Nanobody designs against a Thermoleophilia thioredoxin family protein

The target is a thioredoxin family protein from a Thermoleophilia bacterium.

Target sequence: MTSLAPTHTSAPTHTSTETRTATPLLLLFGSKTSGQARRLDGFVAHVVQRRHNHGTFRYRIVDIEDRPDLFDRFHVTDVPTLLVIDDGRVQGRLVGFHQPKAVEELLTPWLH

Starting nanobody, numbered sequentially along the chain: QVQLQESGGGLVQAGGSLRLSCAASGTLFNVDYTGWYRQAPGKERELVASITSSGYAYYADSVKGRFTISRDNAKNTVYLQMNSLKPEDTAVYYCAVLRRLSGDIFLTKRYWGQGTQVTVSS

The predicted pose of the binder on its target:
Amino acid sequence: MTSLAPTHTSAPTHTSTETRTATPLLLLFGSKTSGQARRLDGFVAHVVQRRHNHGTFRYRIVDIEDRPDLFDRFHVTDVPTLLVIDDGRVQGRLVGFHQPKAVEELLTPWLH
Amino acid sequence: QVQLQESGGGLVQAGGSLRLSCAASGTLFNVDYTGWYRQAPGKERELVASITSSGYAYYADSVKGRFTISRDNAKNTVYLQMNSLKPEDTAVYYCAVLRRLSGDIFLTKRYWGQGTQVTVSS
């Protein structure tokens, strides 16, 4: 699968197939040698904890040595990169190292 | 089910070359990538090079410019050309494939070959 499905923004229609697993996926692309990736991971944890959103995302760290296919699939060329995937589509992308405010801004549409 | 067999290892002097082959039996359908890993005595297994189904290749920094990964889909075979070999390249080399088990991109299974020894003498 090389691309994400197109979007349908009609409100009630995501009932049929998937469903129960519609939790947004939050991917932090990194490497074992990236201190910036480790720091960004900490910022994600901080933003999620401060906003009491521990269950809002299905959070995964994607390491280039373990899953180079996902770097290819999502066209990630820089470490770190943070992606939000919702409803099968990339909904947000933060390339490079950023402070917690930028992380919070990225995640805000899903935070309570 | 996927079975993998490595070949092409052996003893070579520093500066020499070897070509490893990884032949797969069974279908490579739903395989996300094929990779070469190595494990030296007392060390953890590490990725050396990988190639995705789209042809995207990744190399560990320690082998960039010296090793080349390629695939021949007609033969279900992935190759690792190793040039300018150094004693530090001495390890058991393993081929692995990553297969997706479902629509969840994180539900995967990695299949390993049995390994082939590469020994680089100084």

All structures and binding outcomes are computational predictions, and none has been tested experimentally.

Design 1 introduces p.Tyr56Asp in CDR2 and p.Asp104Trp and p.Ile105Leu in CDR3, and is predicted to bind far more weakly than the starting nanobody. Originally, binder Tyr56 lies against target Asp72, Asp104 forms a salt bridge with target Arg58, and Ile105 meets target Leu70 and Phe74 while its backbone hydrogen-bonds to Arg67. The variant cannot be placed reliably, but repulsion from Asp72 and loss of the salt bridge are plausible causes.

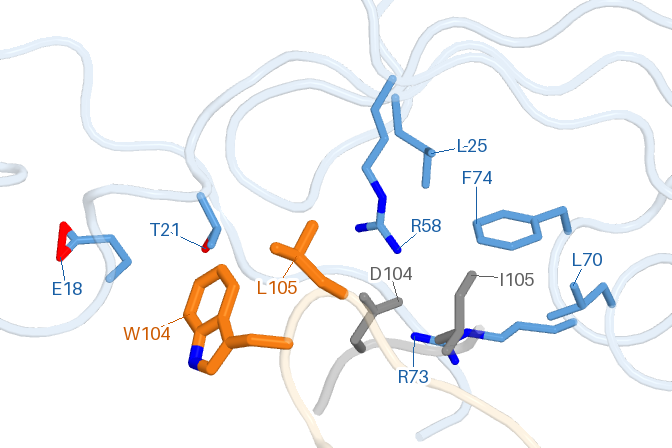
Replacements p.Ile105Leu and p.Asp104Trp overlaid on the earlier pose, with old side chains gray, new ones orange and target residues, including Arg58, Leu70 and Phe74, blue. Throughout, dashed lines are the polar contacts of just the one model drawn; the description keeps to bonds found in a majority of the models.

Design 2 combines p.Ser50Trp and p.Tyr58Phe in CDR2 with p.Phe106Trp in CDR3, and predicted affinity decreases. Trp50 reaches target Ile64 and Pro68, whereas serine only grazes Pro68, and Phe58 stays against Ile64. Trp106 retains target Leu27, Arg60 and Leu70 but loses Leu25 and Val62. The binder shifts, perhaps to accommodate the larger rings, and its Asp32 loses a salt bridge to target Arg67.

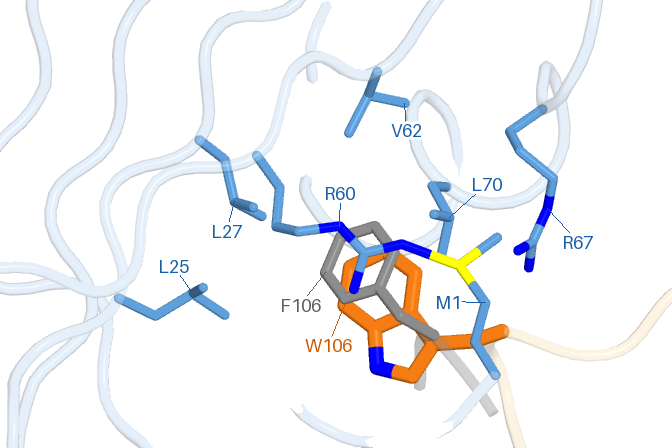
Replacement p.Phe106Trp among target Leu25, Leu27, Arg60, Val62 and Leu70.

With p.Tyr33His in CDR1, p.Tyr56Trp and p.Tyr58Asp, design 3 is predicted to be strongly deleterious. In the running best, still the starting nanobody, Tyr33 hydrogen-bonds to the backbone of target Asp66 and rests on Pro68 and Asp69, while Tyr56 and Tyr58 cover target Asp72 and Ile64. No dependable arrangement emerges for the variant, and the contributions of the three tyrosines cannot be separated.

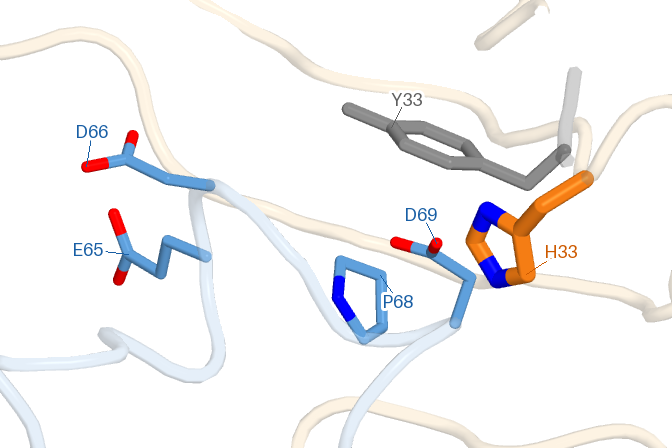
Replacement p.Tyr33His beside target Glu65, Asp66, Pro68 and Asp69.

Design 4 carries p.Asp32Leu alone, in CDR1, and the modelled interface improves. Binder Asp32 pairs with target Arg67 but also presses against the negatively charged Asp69. Leucine gives up the salt bridge and keeps the Asp69 contact, while binder Tyr33 gains packing against target Asp66. Nonpolar contact free of repulsion appears to be worth more here than the ion pair. This becomes the running best.

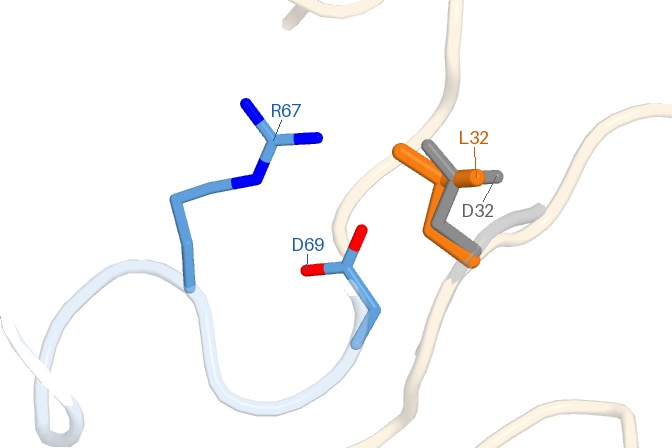
Replacement p.Asp32Leu beside target Arg67 and Asp69.

In design 5, p.Tyr56Leu and the CDR3 replacements p.Leu98Tyr and p.Phe106Arg are predicted to diminish binding greatly. Beforehand, Tyr56 contacts target Asp72, Leu98 lies along target Arg67, and Phe106 sits among target Leu25, Leu27, Arg60 and Leu70. The new contacts are uncertain, although arginine seems poorly suited to a largely hydrophobic patch that already holds a positive charge.

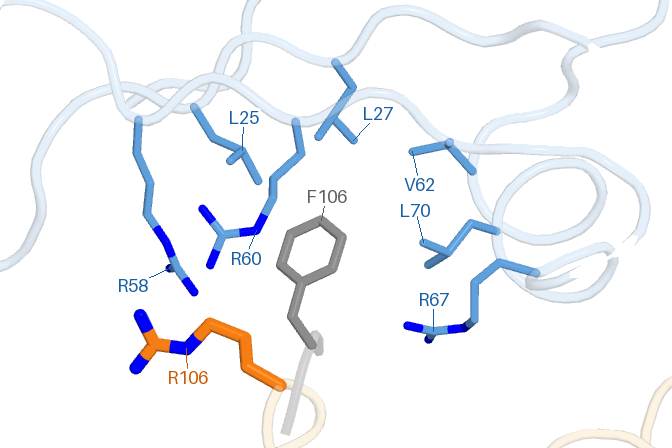
Replacement p.Phe106Arg overlaid on the earlier pose, near target Leu25, Leu27, Arg60 and Leu70.

Design 6 makes p.Arg99Gln, p.Gly103Ser and p.Lys109Arg, all in CDR3, and predicted affinity increases. None of these positions touches the target consistently, before or after. Elsewhere, binder Phe106 picks up target Val62, and Tyr33 loses its packing against target Asp66. An effect on loop shape is possible, but the contacts do not establish a cause. All three replacements join Leu32 in the running best.

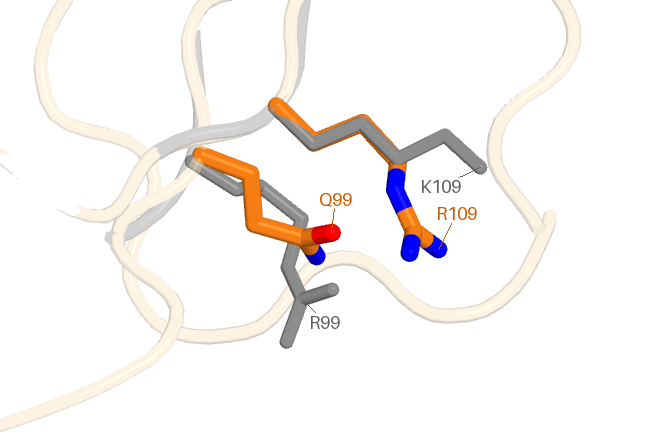
Replacements p.Arg99Gln and p.Lys109Arg, with no target residue near enough to draw.

Design 7 pairs p.Leu32Arg with p.Asp104Ser, and the modelled interface deteriorates sharply. Arg32 still lies against target Asp69, but Ser104 loses the salt bridge to target Arg58 and finds no lasting substitute. The binder moves, and its Phe106 leaves target Val62 and Leu70. The salt bridge may help hold CDR3 in place, though Arg32 could also contribute to the loss.

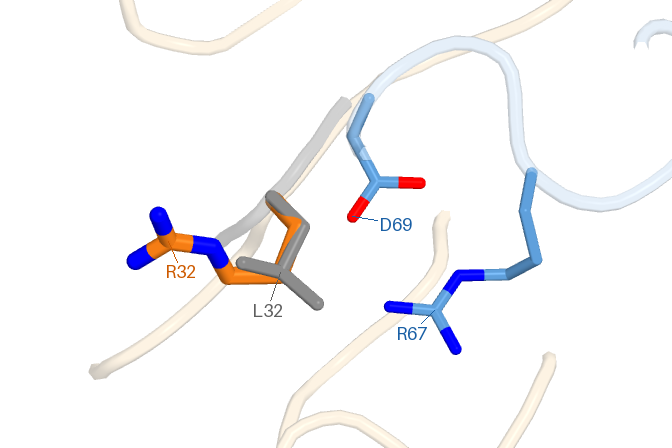
Replacement p.Leu32Arg beside target Arg67 and Asp69.

Design 8, with p.Leu32Asp, p.Phe106Leu and p.Arg110Tyr, is predicted to bind much more weakly. It returns an acid to the position beside target Asp69, removes the aromatic ring from the hydrophobic patch, and replaces the CDR3 arginine that hydrogen-bonds to the backbone of target Asp66. Any of these could matter, and the variant's binding geometry is unresolved.

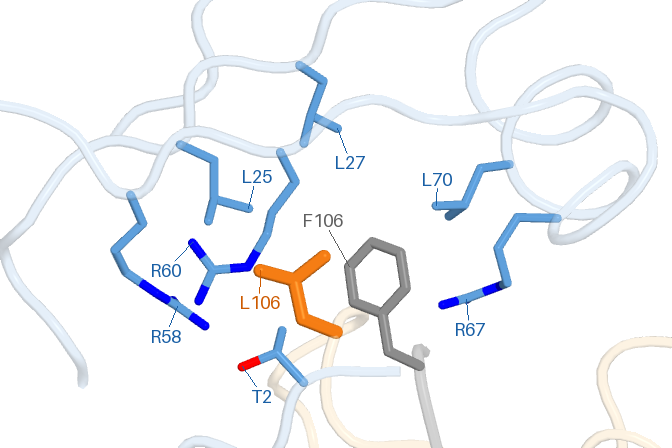
Replacement p.Phe106Leu among target Leu25, Leu27, Arg60 and Leu70.

For design 9, p.Tyr58Met and p.Arg110Gln together are predicted to be strongly deleterious. The original residues contact target Ile64 and the Asp66 backbone, respectively, and the variant has no trustworthy placement. The shorter, neutral glutamine may fail to reproduce the arginine's hydrogen bond, but its effect is not isolated.

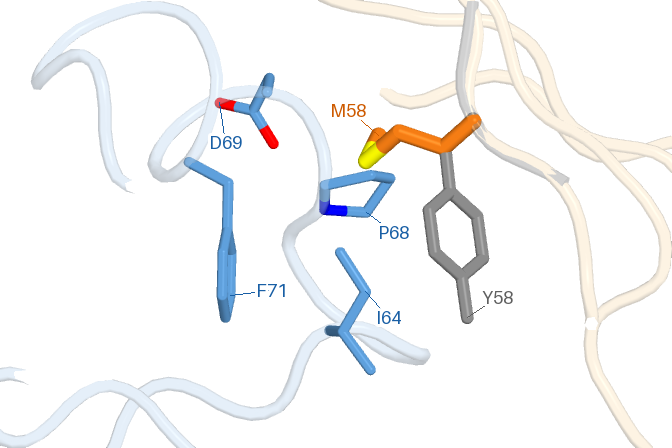
Replacement p.Tyr58Met overlaid on the earlier pose, near target Ile64 and Pro68.

Design 10 makes only p.Leu32Asn, and predicted affinity decreases steeply. Leucine rests against target Asp69, whereas asparagine scarcely brushes it. Because asparagine is neutral and similar in size, leucine's advantage probably involves nonpolar packing as well as the absence of negative charge.

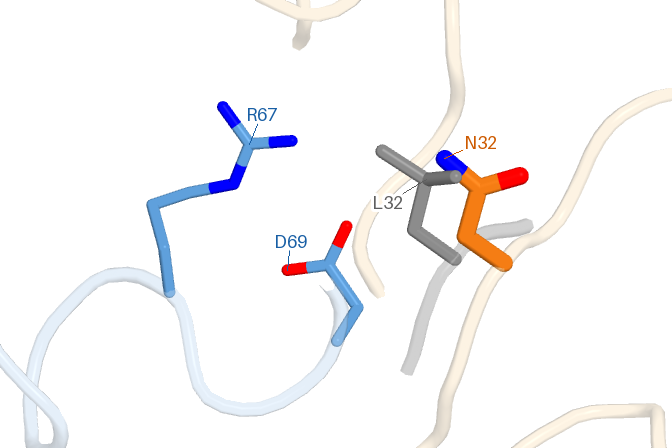
Replacement p.Leu32Asn beside target Arg67 and Asp69.

In design 11, the CDR2 replacements p.Ser54Asp and p.Tyr56Asp are predicted to diminish binding severely. Both original residues engage Asp72 on the target helix, Ser54 through a hydrogen bond and Tyr56 through packing. Two carboxylates would be expected to repel this acid, although the modelled complex is too uncertain to show it.

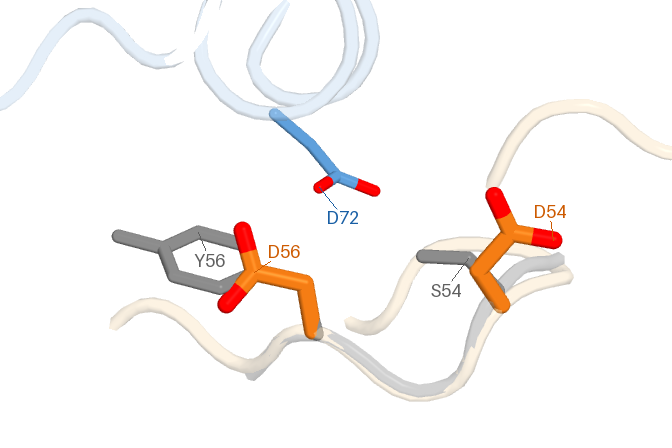
Replacements p.Tyr56Asp and p.Ser54Asp overlaid on the earlier pose, beside target Asp72.

Design 12 combines p.Leu32Asp and p.Leu98Asp, and the modelled interface deteriorates greatly. The leucines lie against target Asp69 and Arg67, respectively, and no convincing arrangement is found without them. Lost nonpolar contact and repulsion from target Asp66 and Asp69 may outweigh any attraction to Arg67.

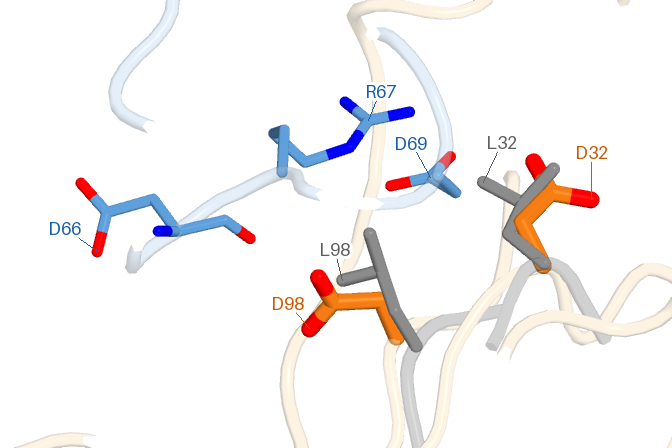
Replacements p.Leu32Asp and p.Leu98Asp near target Asp66, Arg67 and Asp69.

Design 13 combines p.Tyr58Leu with p.Leu107Asp in CDR3, and is predicted to bind more tightly. Leu58 preserves the tyrosine's contact with target Ile64, suggesting that an aliphatic side chain suffices against this nonpolar loop residue. Binder position 107 has no persistent target contact in either form. The contacts do not reveal which replacement is responsible, and both enter the running best.

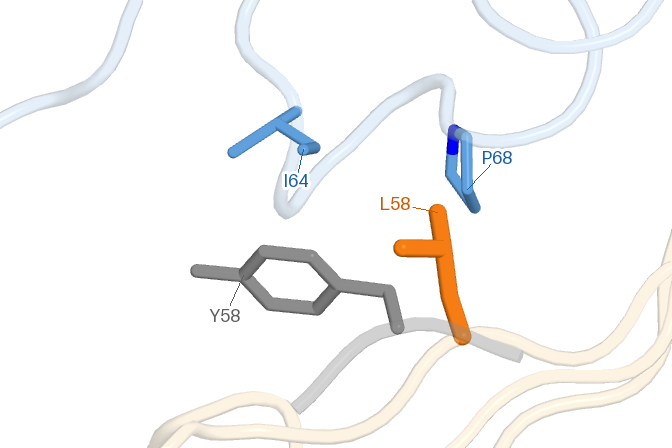
Replacement p.Tyr58Leu beside target Ile64 and Pro68.

With p.Tyr33Ile, p.Leu58Ile and p.Asp104Glu in design 14, predicted affinity decreases sharply. Ile33 touches target Arg67, Pro68 and Asp69 but lacks the tyrosine's hydrogen bond to Asp66. The binder shifts, Ile58 contacts target Pro68 as well as Ile64, and Glu104 only skims target Arg58. The added packing apparently fails to compensate for the lost hydrogen bond and salt bridge.

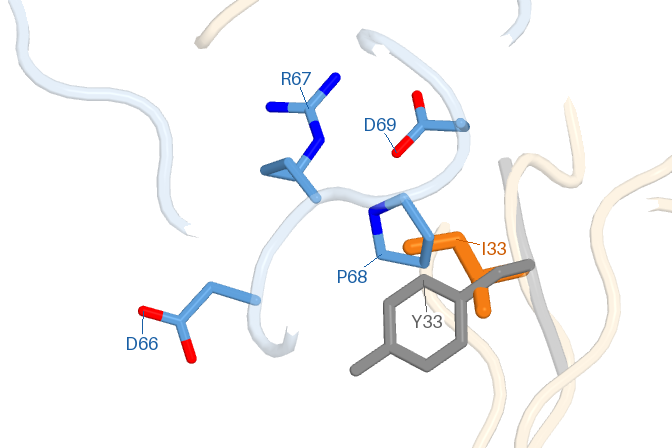
Replacement p.Tyr33Ile near target Asp66, Arg67, Pro68 and Asp69, with the old binder overlaid on the new pose.

Design 15 carries p.Leu32Gly, p.Ser103Thr and p.Asp104Glu, and is predicted to be deleterious. Here Glu104 keeps the salt bridge to target Arg58, and position 103 still makes no stable contact. Gly32 hardly reaches target Asp69, and the binder is displaced. Loss of the leucine's packing is a plausible cause, consistent with design 10, but the other replacements may contribute.

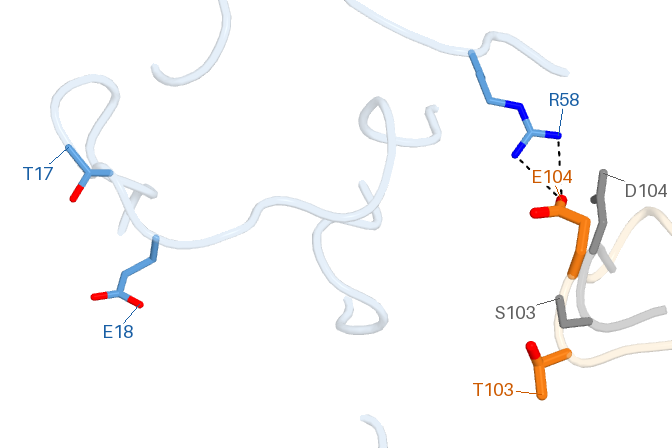
Replacements p.Asp104Glu and p.Ser103Thr near target Thr17, Glu18 and Arg58.

Design 16 introduces p.Ser50Pro, p.Tyr56Phe and p.Ser103Arg, and the modelled interface deteriorates. The binder adopts a different orientation, in which position 50 moves from target Pro68 to Ile64, and position 56 from target Asp72 to Phe71 and Thr77. Arg103, like serine, has no regular target partner. Proline may reshape CDR2, though this combination cannot establish that.

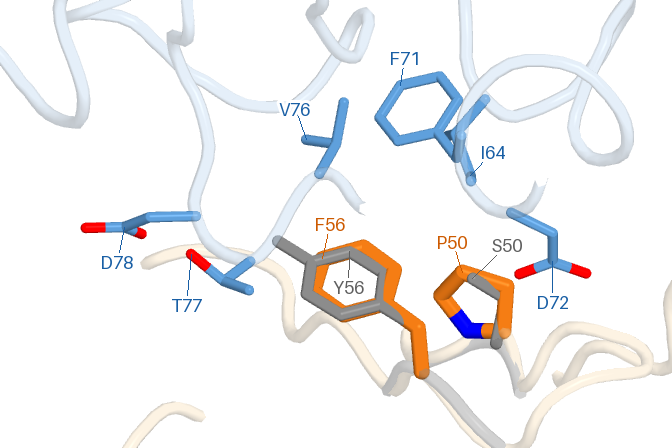
Replacements p.Tyr56Phe and p.Ser50Pro near target Ile64, Phe71, Asp72 and Thr77, with the old binder overlaid on the new pose.

The overall best is design 13, which carries p.Asp32Leu, p.Tyr58Leu, p.Arg99Gln, p.Gly103Ser, p.Leu107Asp and p.Lys109Arg. Its interface is modelled with confidence, and it is predicted to bind far more tightly than the starting nanobody.

Final sequence: QVQLQESGGGLVQAGGSLRLSCAASGTLFNVLYTGWYRQAPGKERELVASITSSGYALYADSVKGRFTISRDNAKNTVYLQMNSLKPEDTAVYYCAVLQRLSSDIFDTRRYWGQGTQVTVSS

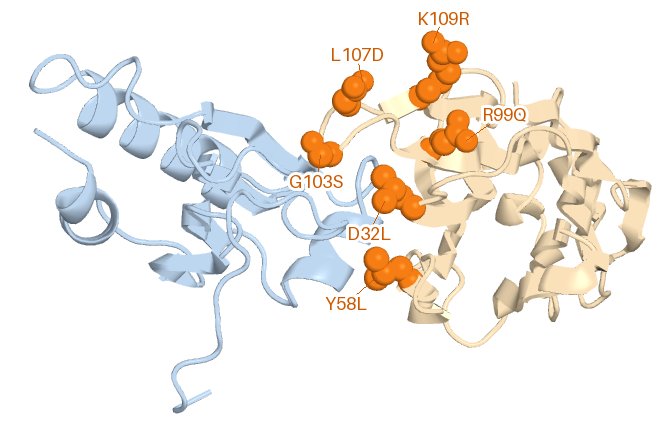
The final complex, with the target pale blue, the binder pale orange and side chains that differ from the start as orange spheres.

The predictions favor a binder that covers the target's loop and helix from Ile64 to Phe74 and extends CDR3 onto the adjacent strands. The clearest preference, supported by single replacements, is for nonpolar leucine at binder position 32, against target Asp69.

The other preferences are inferred from contacts and combined replacements. In CDR3, they are Phe106 on target Leu27, Arg60, Val62 and Leu70, hydrophobic Ile105 on target Leu70 and Phe74, Leu98 along target Arg67, and acidic Asp104 opposite target Arg58. Binder Tyr33 and Arg110 supply hydrogen bonds to the backbone of target Asp66, while the unvaried framework residues Tyr37 and Leu47 hold target Glu65. In CDR2, the small hydroxyl-bearing Thr52 and Ser54 and the aromatic Tyr56 suit target Asp72, and nonpolar Leu58 suits target Ile64.

The predictions disfavor acids facing target Asp69 or Asp72, asparagine at binder position 32, and combinations that replace binder Phe106, break the salt bridge to target Arg58 or sacrifice the hydrogen bonds to target Asp66.